Q: An arginine sits beside a second arginine on one helix of the target, a peptidase A2 domain-containing protein from Gemmata. What faces that pair?

Target sequence, possibly a single domain: MPYVSGALTDGWAIVDVRVAVSDRRRVLLERNGFPVPAPVFVRALLDTGASISGFAPRVFRALDLAPVSTLEVVTPSTPAHAPHASDIYDVSLALVANGSAHPLADMRVMAADCWHADEGLEALLGVDVLSRCFFQLLGPERQFVCAF

Starting binder, 94 residues: SITIKELLALVKKITAVGEKLIAEIDKTDSPAEHDLAENFIESASLFQSTLRRYRRAVADSDATDAEIQEIFNQLLIMAGVMKEVSDEMEKALQ

Predicted complex (target, then binder):
Amino acid sequence: MPYVSGALTDGWAIVDVRVAVSDRRRVLLERNGFPVPAPVFVRALLDTGASISGFAPRVFRALDLAPVSTLEVVTPSTPAHAPHASDIYDVSLALVANGSAHPLADMRVMAADCWHADEGLEALLGVDVLSRCFFQLLGPERQFVCAF
Amino acid sequence: SITIKELLALVKKITAVGEKLIAEIDKTDSPAEHDLAENFIESASLFQSTLRRYRRAVADSDATDAEIQEIFNQLLIMAGVMKEVSDEMEKALQ
Repeated sequence: MPYVSGALTDGWAIVDVRVAVSDRRRVLLERNGFPVPAPVFVRALLDTGASISGFAPRVFRALDLAPVSTLEVVTPSTPAHAPHASDIYDVSLALVANGSAHPLADMRVMAADCWHADEGLEALLGVDVLSRCFFQLLGPERQFVCAF
Repeated sequence: SITIKELLALVKKITAVGEKLIAEIDKTDSPAEHDLAENFIESASLFQSTLRRYRRAVADSDATDAEIQEIFNQLLIMAGVMKEVSDEMEKALQ
């Protein structure tokens, strides 16, 4: 069972996450001879108080993704859709441990604007991710362990 | 050759038909039909992503005609994929 452990940063458990296009999108791109966008690596806060994981809008732009909610509106006059809070995206998530990415699942995640950018955080991993993990907060040691 | 305006009008029609077919599939319990619906949604999402790239390239004074044409060719392919999946959904329902 892979795991990540580390010191708490100002009380926060922070992990590295790889975000890629969903498996369904990857297959469609490959079948039709299109390049698959490179994965994006971000630092994420583990947040038991969040139901749904969220990522900075730049992640979805780098993966060239449209939100799943925009299927209903494709017209000649439709402006380019910019990510905003409430938008939902299909992605493939992996947690990074010991320099290797370990796939978790294809998941629906949201765009989120309220990051601690001055701390280099671009993501929150909520209960949708953490319910797949053994997460321990070792308060007296000022450490955490997340096994997946 | 087809223009971007004509292509978008065609894709609007394909999307409208696809949405109606998805609504019918939602009433069924067939995993194969639901997989087709998911493929249509993904193909439409790919078209939308590619359209954003096309519009950015057209607006970019540094983009070459060849770069713009390549993205347009990708739009044509994705519209074809949307139509093919839409046809598969229709066939599966009847």

A: The binder's second helix of three. It runs past the target's R24 and R25, the nonpolar L28 and L29, and a loop bearing D64. All structures and binding changes here are computed, not measured. Each variant is compared with the reference, the best design so far.

Q: Tell me whether E19->K with V85->T improves affinity.

A: No, predicted affinity is steady, so the reference stays. Binder E19 grazes the target's L71, and lysine grazes its E72 instead. Neither side chain at binder position 85 keeps in touch with the target.

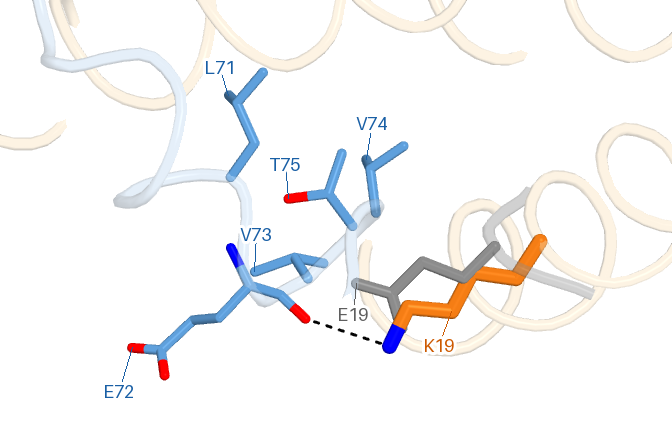
E19->K near target L71 and E72, with the old side chain gray, the new one orange and target residues blue. Dashes in these pictures mark polar contacts in a single prediction; the text follows the consensus of the predictions, so the two can differ.

Q: Is binding lower or higher after E19->D, A44->S, R53->Y and R55->K?

A: Far lower in the prediction, with no reliable placement of the binder. Tyrosine cannot reproduce the salt bridge from binder R53 to target D64. That may matter, though the changes cannot be separated.

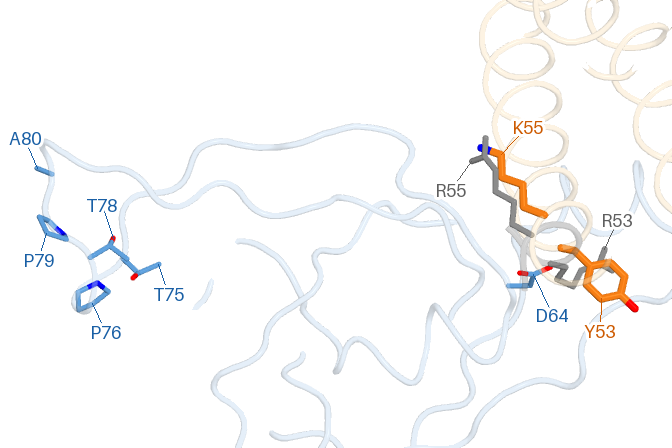
R55->K and R53->Y with target D64, T75 and P76.

Q: Would T15->R, S49->F, I77->M and V81->Q help or hurt the interaction?

A: Hurt badly, the model says, and the arrangement becomes uncertain. Binder S49 hydrogen-bonds to the target's R25 and the backbone of its D64 and A66. A phenyl ring may be too large for such close quarters, although the other changes could contribute.

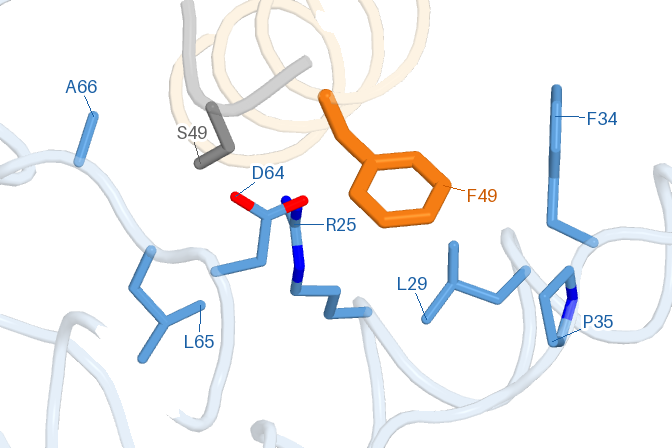
S49->F with target R25, D64, L65 and A66.

Q: Suppose someone swaps in K12->L, E42->F, S45->E and R52->Y. Is that an upgrade?

A: No, a large predicted downgrade, without a trustworthy complex. In the reference, binder E42 forms a salt bridge with target R25, and binder R52 hydrogen-bonds to the backbone of target L65. Putting rings at both positions and enlarging binder S45 could disrupt the fit.

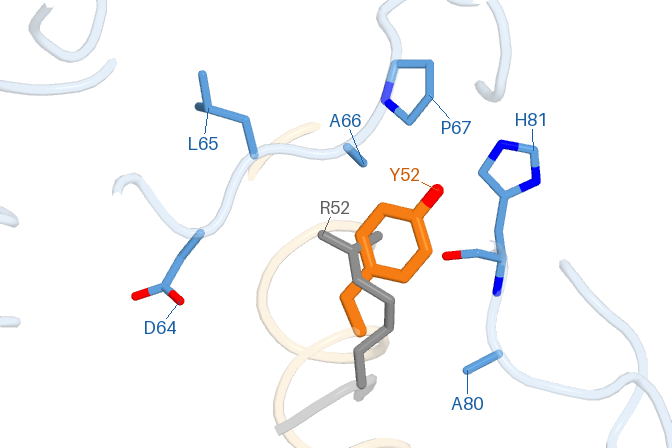
R52->Y with target D64, L65, A66 and P67.

Q: Do E38->K, S43->L, S45->L and R53->S improve affinity?

A: No, predicted affinity drops sharply, and the model cannot settle how the chains meet. The binder gains a positive charge near target R24, gives up the arginine paired with target D64, and has a bulky leucine near target R25 and A66. Any of these might be responsible.

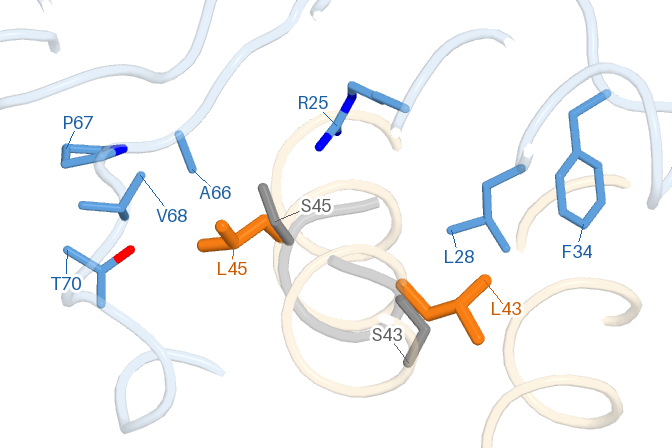
S45->L and S43->L with target R25, L28 and A66.

Q: Is binding lower or higher with Q48->M and S49->M?

A: Lower, as modelled. Binder position 48 loses its hydrogen bond to the backbone of target V73. Binder M49 still rests against target D64 but makes none of serine's hydrogen bonds. Binder R53 also parts from that aspartate, and M78 from target N32, so the longer side chains may shift the helix. The start remains the reference.

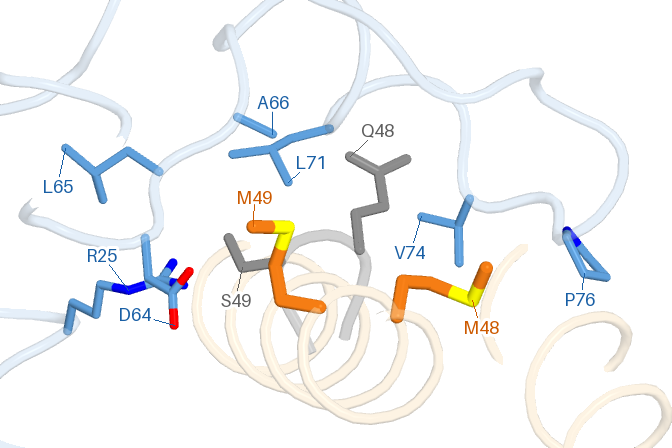
S49->M and Q48->M with target R25, D64, A66 and L71.

Q: Would L21->K, N39->D, D65->P and E67->Q help or hurt?

A: Neither, really, in the prediction, so none is kept. At binder position 39, a hydrogen bond to target R24 becomes a salt bridge, with no evident net gain. The other changed positions have no lasting target contact, before or after.

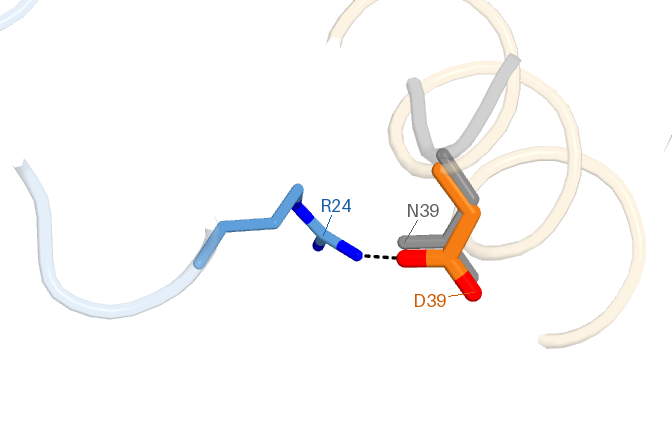
N39->D with target R24.

Q: Are T15->V, L21->S and S49->A an upgrade?

A: Yes, a predicted upgrade, and this becomes the reference. Binder V15 packs against target L71, which threonine only brushed, while position 21 stays out of contact. Binder A49 gives up serine's hydrogen bonds but still touches target D64.

New salt bridges join binder E38 to target R108 and binder R52 to target D64, and binder S45 hydrogen-bonds to the backbone of target A66. Binder M78 leaves target N32. Small, helix-friendly alanine may seat the helix better, though valine could share the credit.

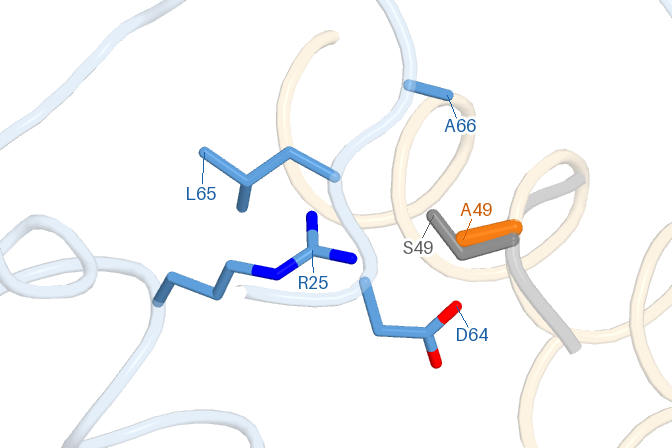
S49->A with target R25, D64, L65 and A66.

Q: Tell me whether E38->Q with A44->G improves affinity.

A: No, computed affinity drops. Binder Q38 still lies against target R24 but, being neutral, loses the salt bridge to target R108. Binder M78 also slips off target L28. Glycine skims target L71 just as alanine does, yet it may loosen the binder's helix.

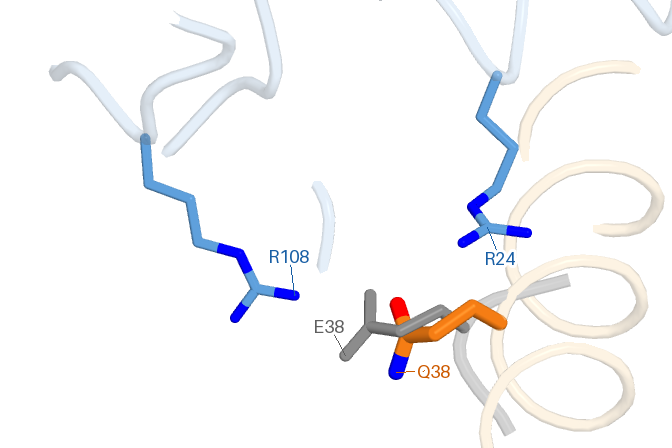
E38->Q with target R24 and R108.

Q: Is binding lower or higher after E42->L and S43->F?

A: Much lower by the model, which finds no dependable binding geometry. Leucine removes binder E42's salt bridge to target R25, and phenylalanine adds bulk where binder S43 just reaches target L28. Crowding is possible, but there are no contacts to confirm it.

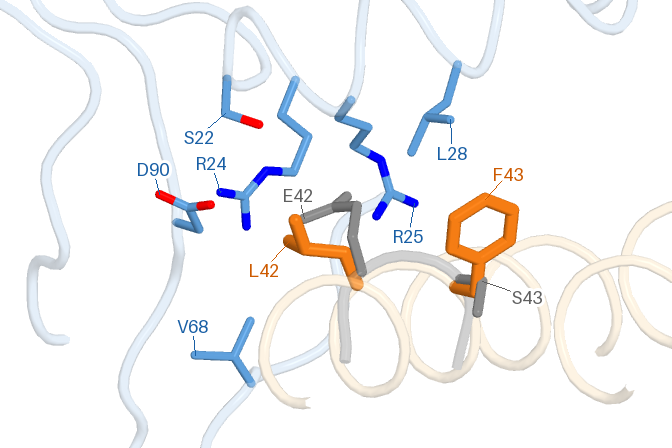
E42->L and S43->F with target R24, R25 and L28.

Q: Would E38->I and E42->D help or hurt?

A: Hurt greatly, the prediction says. Binder I38 keeps touching target R24 but cannot pair with target R108. Binder D42 retains the salt bridge to target R25 and adds a backbone hydrogen bond, yet no longer packs against R24 and R25. Keeping that charge pair is apparently not enough.

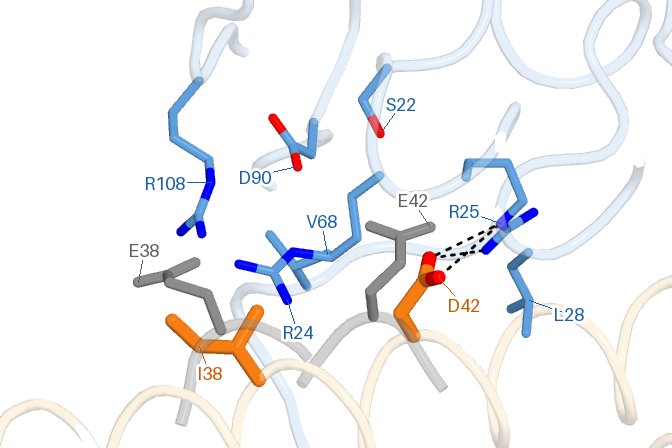
E42->D and E38->I with target R24, R25, D90 and R108.

Q: Suppose S45->D and R55->Q go in. Is that an upgrade?

A: No, a steep downgrade in predicted binding. In the reference, binder S45 hydrogen-bonds to target R25 and the backbone of target A66, whereas aspartate bonds to target S69 instead. Binder R55 packs against target V74 and bonds to the backbone of V74 and T75, while the shorter glutamine only grazes target P76. The salt bridges from binder E38 and R52 and the contact from binder A49 also vanish, suggesting a displaced helix.

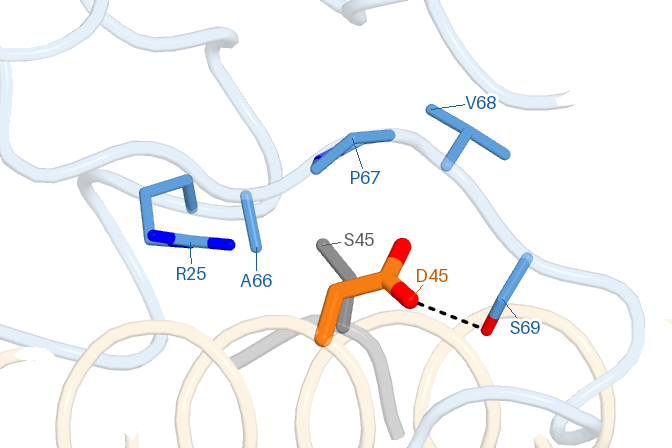
S45->D with target R25, A66 and S69.

Q: Do E42->T and Q48->N improve affinity?

A: Yes, predicted affinity improves, giving a new reference. Binder T42 forgoes the salt bridge to target R25 but packs against R24, R25 and L28, and it removes a negative charge near target D90. A compact, neutral side chain may suit this spot better than glutamate, aspartate or a large nonpolar group.

Binder N48 keeps the hydrogen bond that glutamine makes in the previous reference, to the backbone of target E72. Binder D35 gains a backbone hydrogen bond with target R24, and binder M78 trades target L28 for N32. Neither change is tested alone.

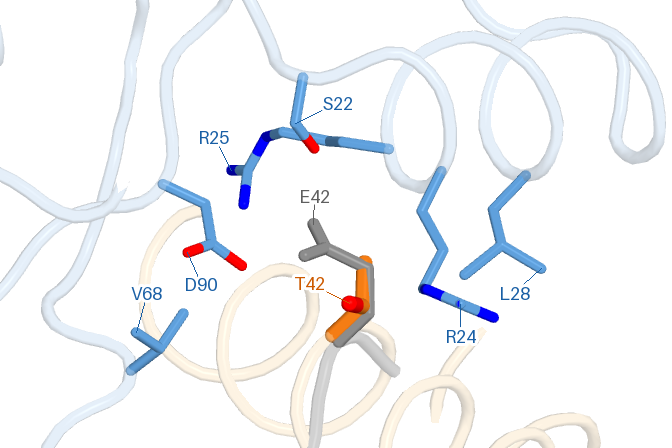
E42->T with target R24, R25, L28 and D90.

Q: Is binding lower or higher with A44->M, R53->H and R56->S?

A: Lower, according to the model. Binder H53 still touches target D64, but a hydrogen bond replaces the salt bridge. Binder M44 packs against target L71 while binder F40 loses that contact, perhaps displaced by it. Binder L8 also leaves target P76. Position 56 of the binder makes no steady contact either way.

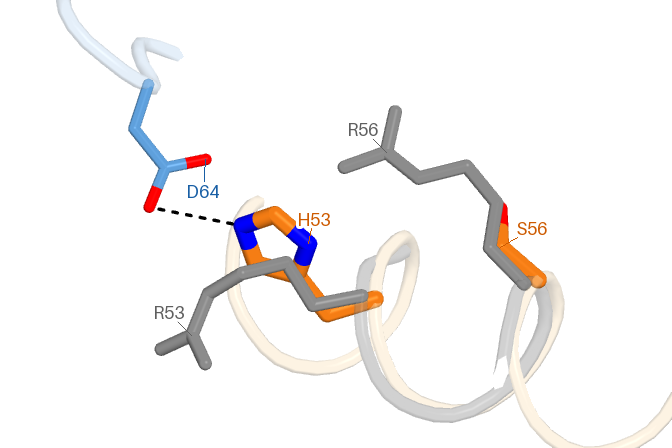
R53->H and R56->S with target D64.

Q: Would N39->D, L46->I, R56->E and I77->T help or hurt?

A: Help, as predicted, and all are kept. Binder E56 forms a salt bridge with target R61, where arginine had no partner. Binder D39 turns a hydrogen bond with target R24 into a salt bridge. Binder I46 still packs against target R25, L28 and L29, and binder T77 against target N32 and F34. Binder R53 stops packing on target D64, and binder M78 leaves target N32.

Since N39->D brings no net gain in its earlier combination, the new pair with target R61 is a plausible cause, though it is not isolated.

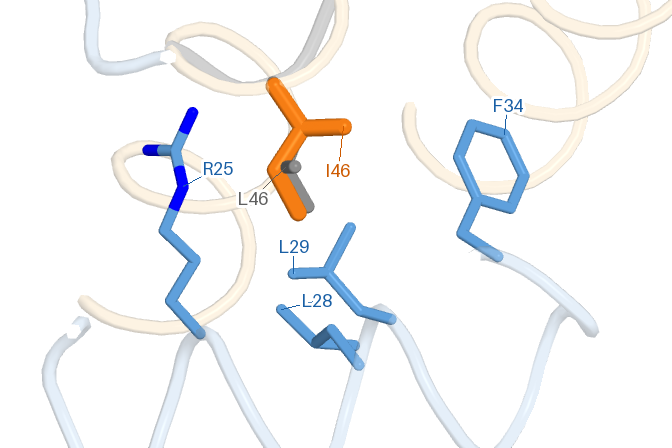
L46->I with target R25, L28, L29 and F34.

Q: Which design comes out best?

A: That last one, predicted to bind far better than the start, with a confidently modelled interface. It carries T15->V, L21->S, N39->D, E42->T, L46->I, Q48->N, S49->A, R56->E and I77->T.

Final binder: SITIKELLALVKKIVAVGEKSIAEIDKTDSPAEHDLAEDFITSASIFNATLRRYREAVADSDATDAEIQEIFNQLLTMAGVMKEVSDEMEKALQ

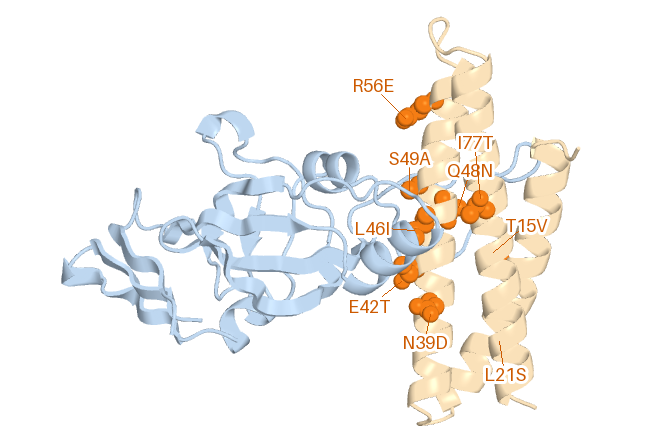
The whole final complex, with the target pale blue, the binder pale orange and side chains that differ from the start as orange spheres.

Q: What does this target want from a binder?

A: The predictions favor a helix with small side chains in the middle and matching charges on either side. The binder's T42, S45 and A49 fit close to the target's R25 and its D64 to A66 loop. Acidic binder residues at 35 and 39 meet target R24, at 38 target R108, and at 56 target R61. Binder R52 and R53 pair with target D64, while N48 and R55 hydrogen-bond to the backbone of target E72 and V74.

Nonpolar packing completes the fit: binder I46 on target L28 and L29, binder V15 and F40 on target L71, and the binder's third helix on target F34.

With the caution that every variant combines changes, the predictions argue against bulk at binder positions 42, 43, 45 and 49, an acid at 45, and giving up E38 or the arginines at 52, 53 and 55.